# Designing a minibinder for an HDIG domain-containing metalloprotein

The target is an HDIG domain-containing metalloprotein from Eubacteriales.

Target sequence: MTVEKKLFHVIDDHLLHEKHPSAYLNEISVLPKFEKYPFNMLLDLKKTEQDPFHHPEGDVWNHTMLVIDEAAKRKMESVNPKVFMWAALLHDIGKPAATKLRRGK

Starting binder: QRRRRERERRRLERRIARERARFLEALMEISEGDEEIVMAVFEAFENAGFSPEILRMIVDELPPSLQPYVRRVLEEYLRRRQ

All structures and outcomes here are computed predictions about the interface, not measurements.

## The paired helices and their connecting turn

Problem: What happens when the starting binder, our first reference, takes the swaps F23I, S31D and A40R?

Solution: Predicted affinity falls sharply, and the mutant cannot be placed reliably. In the reference, binder Phe23 lies against target Pro38, Met41, Leu90 and Ile93, Ser31 against target Phe8, and Ala40 against target Val83, Trp86 and Ala87. Removing a ring and adding charges probably suits this nonpolar surface poorly, though no single swap can be blamed.

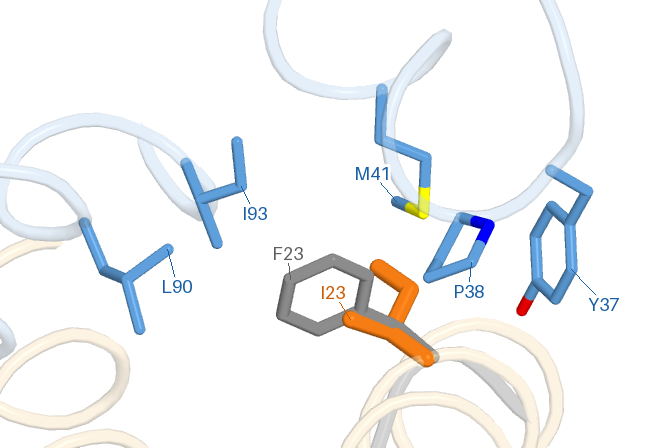
F23I overlaid on the reference pose, with the old side chain gray, the new one orange, and target Tyr37, Pro38, Met41, Leu90 and Ile93 blue. Only one of the repeated predictions is pictured each time, with dashes for its possible hydrogen bonds; only those that persist from model to model count as bonds in the text.

Problem: How does the first helix respond to I16A, A26V and I30L?

Solution: Predicted binding is about the same, so the reference stays. Binder Ala16 gives up isoleucine's contacts with target Ala97 and Leu101. Val26 still meets target Tyr37 and Pro38, while Leu30 keeps its position's partners except target Phe39.

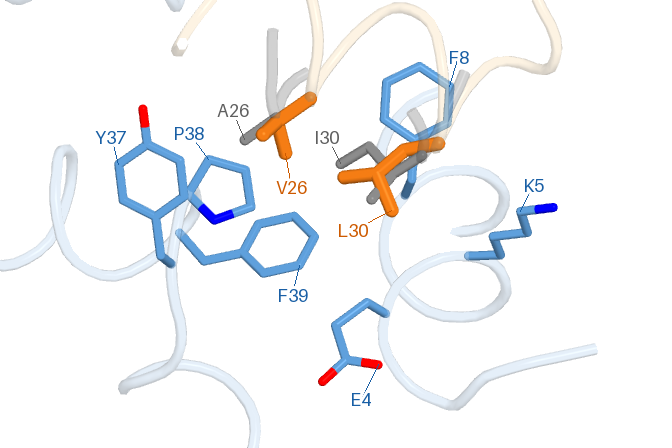
I30L and A26V beside target Glu4, Lys5, Phe8, Tyr37, Pro38 and Phe39.

Problem: And I30L alone?

Solution: The calculation favors this mutant, which becomes the reference. Binder Leu30 touches target Glu4, Lys5, Phe8, Pro38 and Phe39, just as isoleucine does, and binder Phe45 loses target Ile93. These contacts do not explain the gain, but leucine's shape may fit better. By inference, I16A, A26V or both cancel that benefit in the previous mutant.

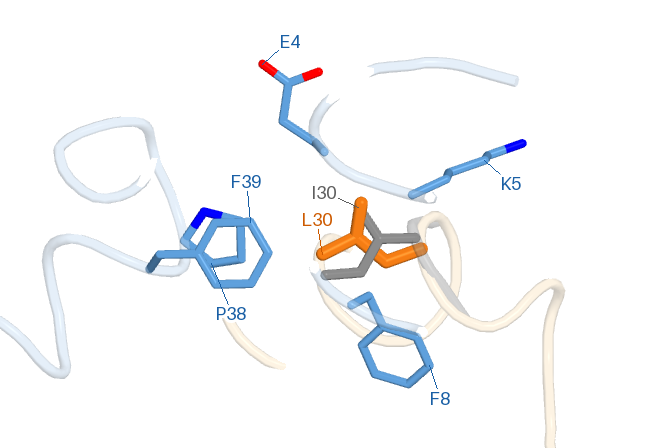
I30L among target Glu4, Lys5, Phe8, Pro38 and Phe39.

Problem: What does L27Y do, one helical turn away?

Solution: It is predicted to destabilize the complex greatly. Binder Leu27 rests on target Phe8, and tyrosine also reaches target Pro38 and Trp86, but binder Phe23 loses its contact with that proline. The bulkier ring may gain its partners by crowding a neighbor.

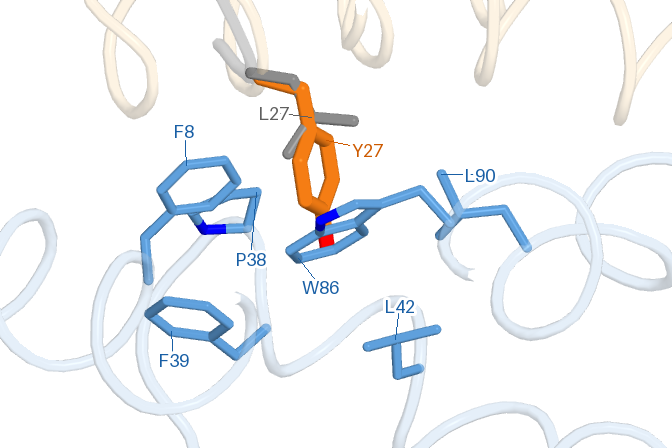
L27Y with target Phe8, Pro38, Trp86 and Leu90.

Problem: Where do R9K, F23S and I37S take the design?

Solution: The mutant is predicted to bind far worse, with no dependable placement. Binder Arg9 has no steady partner to lose. The serines, however, replace binder Phe23 on its nonpolar patch and Ile37 against target Phe8, Lys82 and Trp86, probably stripping hydrophobic packing from both helices.

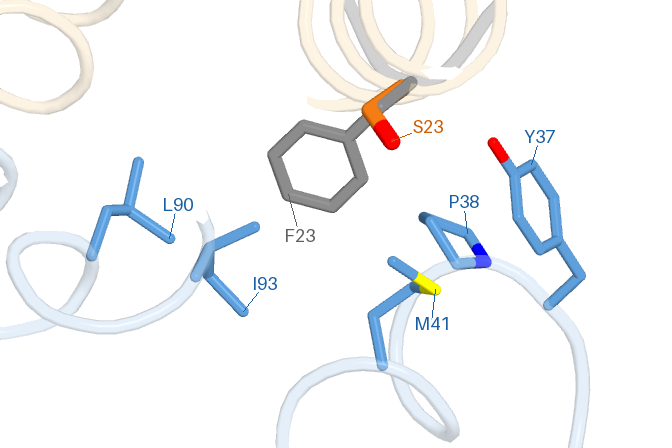
F23S overlaid on the reference pose, near target Tyr37, Pro38, Met41, Leu90 and Ile93.

Problem: What about E8D, I16Y and I37E?

Solution: The calculation strongly disfavors them and leaves the binding arrangement uncertain. In the reference, binder Glu8 makes no lasting contact, and Ile16 lies on target Ala97 and Leu101. A charge at binder position 37, beside target Phe8 and Trp86, is a plausible cause, although tyrosine's bulk may contribute.

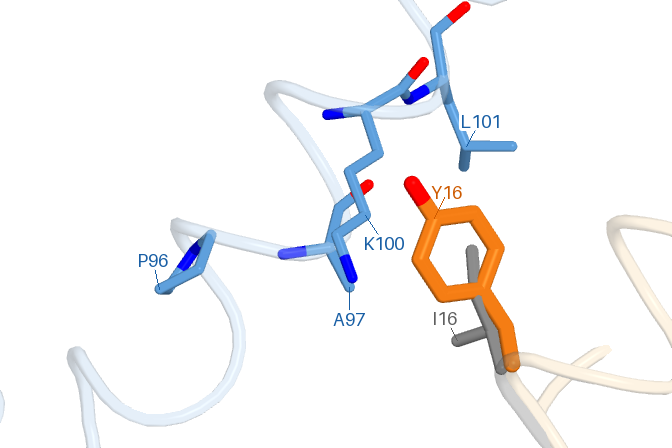
I16Y overlaid on the reference pose, near target Pro96, Ala97, Lys100 and Leu101.

Problem: How do R22Q, L27N and E36K fare?

Solution: Predicted affinity drops steeply, and no trustworthy complex emerges. Binder Arg22 only grazes target Tyr37, so the other swaps are likelier causes. Asn27 puts a polar group where leucine meets target Phe8. Lys36 replaces a glutamate that hydrogen-bonds to target Asn80, and it may repel target Lys82.

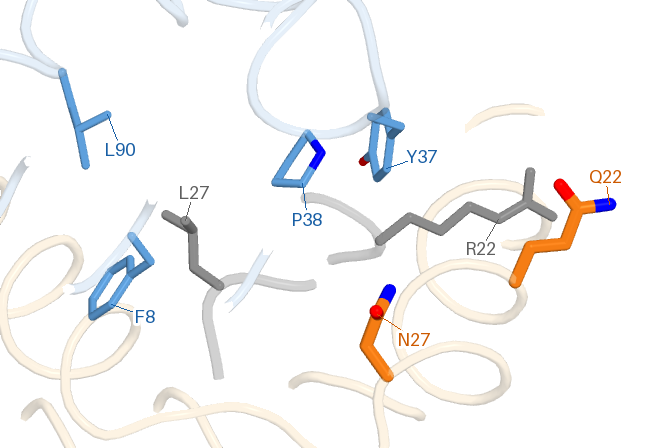
L27N and R22Q overlaid on the reference pose, with target Phe8, Tyr37, Pro38 and Leu90.

Problem: What follows from S31E, at the end of the first helix?

Solution: This swap alone makes predicted binding far worse and the binder's position unclear. Binder Ser31 sits against target Phe8. Glutamate is longer and charged, so it may lack both room and access to water there.

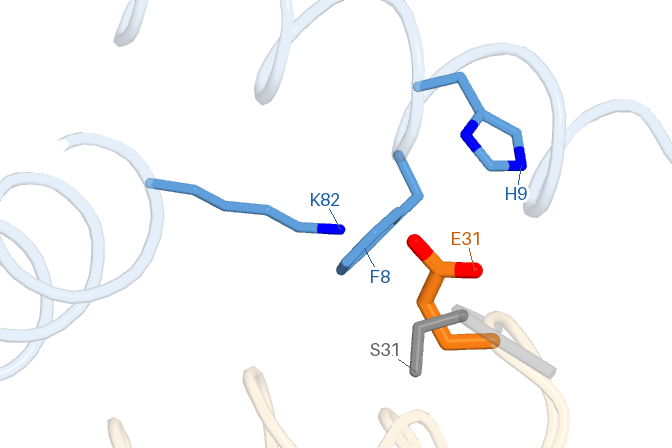
S31E beside target Phe8, His9 and Lys82.

## The rim and the central patch

Problem: What do the conservative swaps R9K, I16L and D34E change?

Solution: Predicted affinity holds roughly level, and the swaps are not kept. Binder Lys9 remains without a steady partner, Leu16 retains target Ala97 and Leu101, and Glu34 preserves the salt bridge to target Lys82. Similar chemistry appears to do similar work, though binder Glu36 loses its packing against target Asn80.

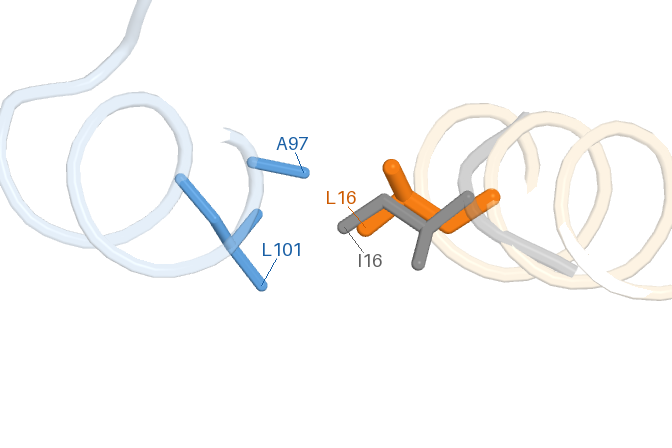
I16L with target Ala97 and Leu101.

Problem: How does a mutant with R5Y, L27F and A40S compare?

Solution: It is heavily disfavored by the calculation. Binder Tyr5 merely brushes target Gly104 and Lys105. Phe27 adds target Trp86 and Leu90, while binder Phe23 loses that leucine, echoing the displacement seen with L27Y. Ser40 lets go of target Val83 and Trp86, and binder Glu36 loses its hydrogen bond. Crowding at 27 and polarity at 40 could both matter.

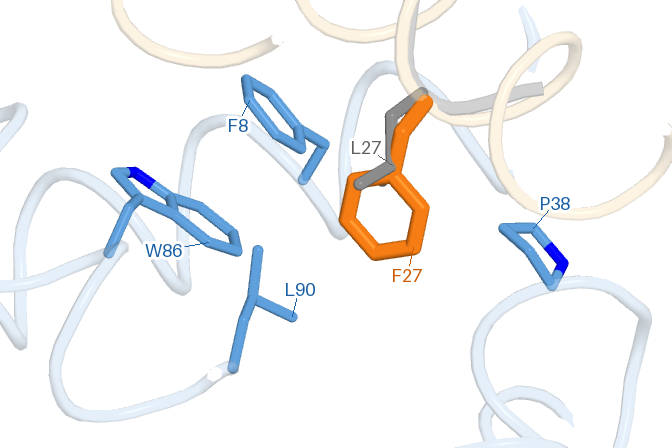
L27F among target Phe8, Pro38, Trp86 and Leu90.

Problem: What comes of F23V, L27V and E43K?

Solution: They are predicted to destabilize the complex severely, leaving no convincing binding mode. The valines may be too short to reach the target surfaces covered by binder Phe23 and Leu27. Lys43 also reverses a charge beside target Ala87, and these effects cannot be separated.

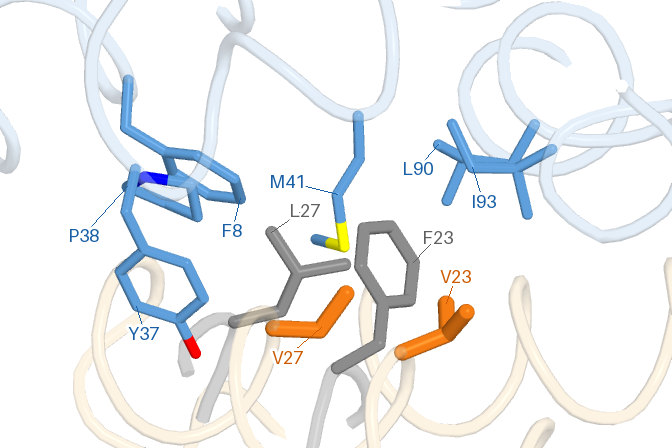
F23V and L27V with target Phe8, Tyr37, Pro38, Met41, Leu90 and Ile93.

Problem: Which way do E13A, E32D and S51P move the prediction?

Solution: Predicted affinity rises, and all three join the reference. Binder Glu32 hardly reaches target Lys5, whereas the shorter Asp32 forms a salt bridge with it. Ala13 gains a faint touch on target Leu101, and Pro51, without a steady target contact, may stiffen its loop. The salt bridge is an appealing explanation, but it is not tested alone.

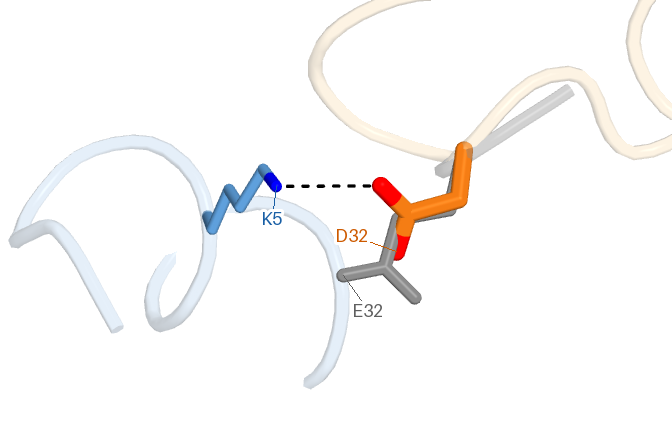
E32D beside target Lys5.

Problem: What is the effect of E8R, R9Y and E36A?

Solution: This mutant is predicted to bind better and becomes the reference. Binder Tyr9 settles against target Leu101 and Lys105, where arginine makes only glancing contacts, and Ala13 now packs against that leucine too. Arg8 has no steady partner. Ala36 keeps target Lys82 but gives up Val83 and the hydrogen bond to Asn80, so the added packing may outweigh those losses.

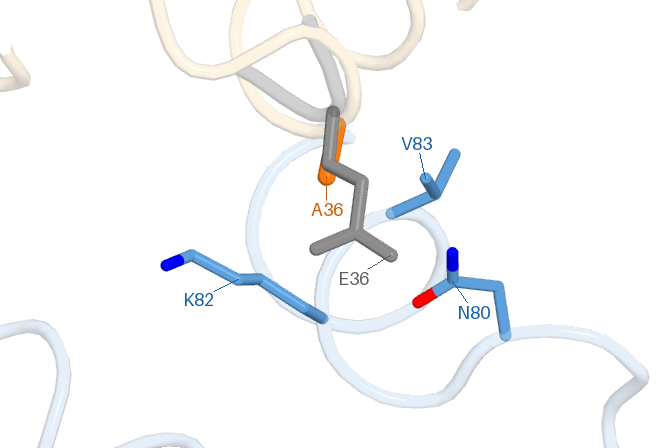
E36A with target Asn80, Lys82 and Val83.

## The two loops and neighboring helices

Problem: What happens with an aromatic ring at position 31, through S31F?

Solution: Predicted binding is far worse. Binder Phe31 meets target Lys82 and Trp86 instead of Phe8. Meanwhile binder Arg20 loses its hydrogen bond to the backbone of target Ile93, and Ala40 loses target Ala87. Since glutamate also fares badly here, limited space is a likelier explanation than charge alone.

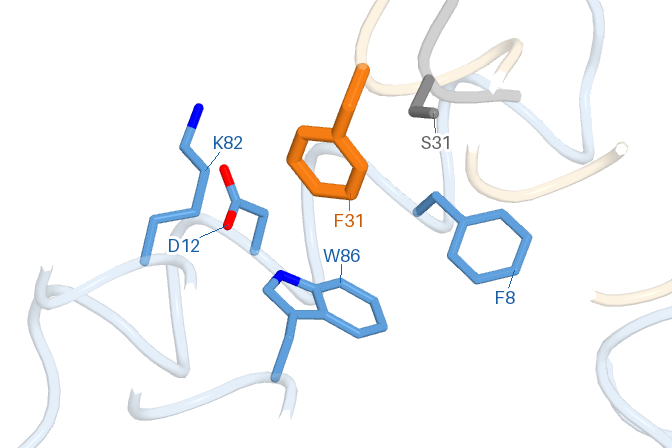
S31F near target Phe8, Asp12, Lys82 and Trp86.

Problem: How do R20L, E43V and F50L affect the interface?

Solution: They are predicted to stabilize the complex and are carried into the reference. Binder Leu20 trades the hydrogen bond to target Ile93 for a light touch on target Ala97. Val43 keeps target Ala87, and Leu50 keeps target Ala97 and Ala98 but loses Gly94. The contacts offer no clear reason, though removing charges near nonpolar surface may lower the cost of shedding water.

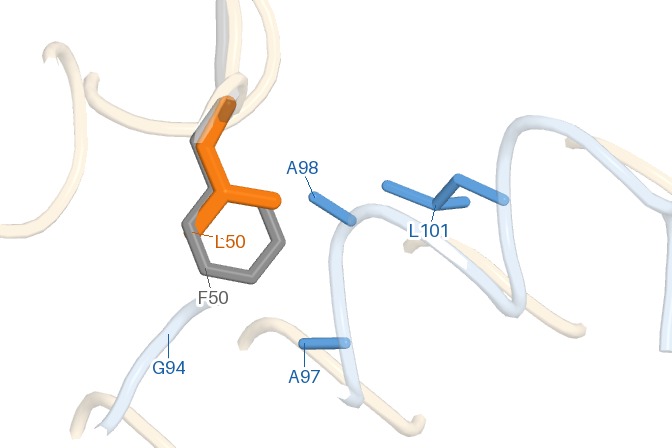
F50L beside target Gly94, Ala97, Ala98 and Leu101.

Problem: What should we expect from L30Y, D34Q and I37W?

Solution: Predicted affinity falls a long way. Binder Tyr30 loses target Phe8 and Phe39, and neutral Gln34 forfeits the salt bridge to target Lys82. Trp37 exchanges that lysine for target Asp12, while binder Ala36, Met39 and Ala40 each lose contact with part of the target. The larger rings may shift the helices, compounding the lost charge pair.

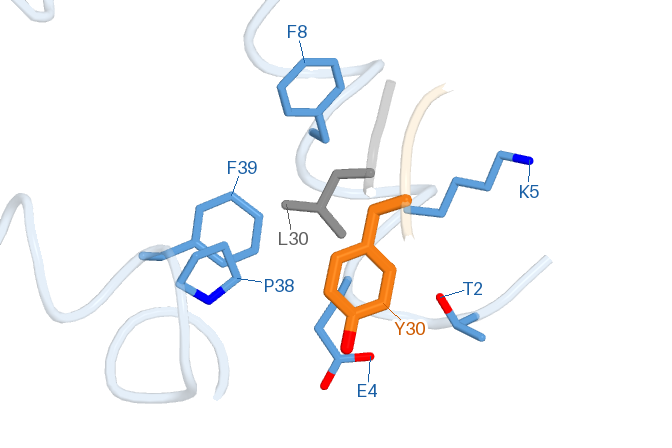
L30Y with target Glu4, Lys5, Phe8, Pro38 and Phe39.

Problem: How does the reference respond to Y9L, V41I and L50W?

Solution: The calculation disfavors this mutant. Binder Leu9 only skims target Leu101, which tyrosine packs against, and Ile41 stays as marginal to target Leu90 as valine. Trp50 gains target Leu101, but binder Phe45, Ala48 and Ile54 lose target Gly94, Lys95 and Leu101, respectively. Tryptophan may displace its neighbors, though losing Tyr9 could matter too.

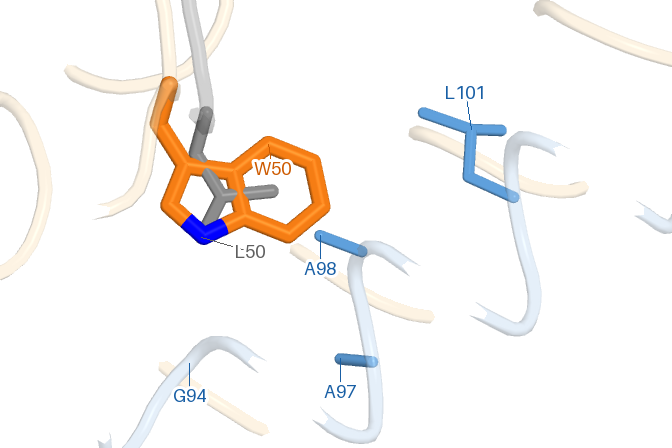
L50W near target Gly94, Ala97, Ala98 and Leu101.

## The whole interface

The best design carries E8R, R9Y, E13A, R20L, I30L, E32D, E36A, E43V, F50L and S51P, and it is predicted to bind far better than the start.

Final binder: QRRRRERRYRRLARRIARELARFLEALMELSDGDEAIVMAVFVAFENAGLPPEILRMIVDELPPSLQPYVRRVLEEYLRRRQ

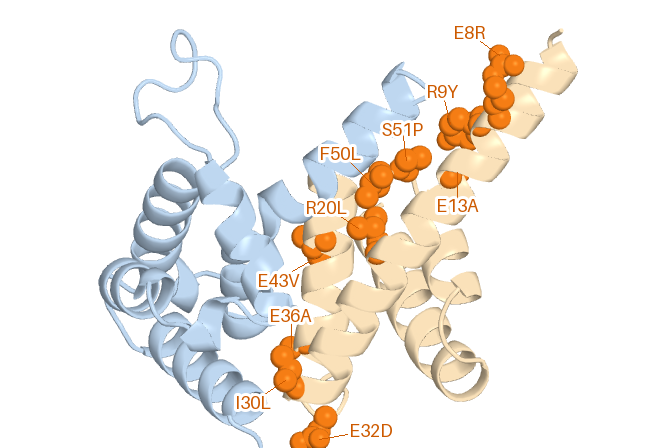
The final complex, with the target pale blue, the binder pale orange, and side chains that differ from the start as orange spheres.

The predictions favor a closely fitted nonpolar center. Binder Phe23 covers target Pro38, Met41, Leu90 and Ile93, while binder Leu27, Leu30 and Ile37 gather around target Phe8. Leucine at 30 is the only gain traced to a single swap. Small residues appear to suit binder positions 31 and 40, with serine against target Phe8 and alanine against target Val83, Trp86 and Ala87.

At the edges, the favored designs pair binder Asp32 and Asp34 with target Lys5 and Lys82. They also cover the target's Ala97 to Leu101 stretch with binder Tyr9, Leu12, Ile16 and Leu50.

The clearest things to avoid are tyrosine at binder position 27 and large side chains at 31. Combined swaps also argue, less directly, against shrinking Phe23, placing polar groups at 27, 37 or 40, and adding bulk at 30, 37 or 50. Against this target, the predictions tend to favor side chains that fit alongside their neighbors over larger ones that reach new partners.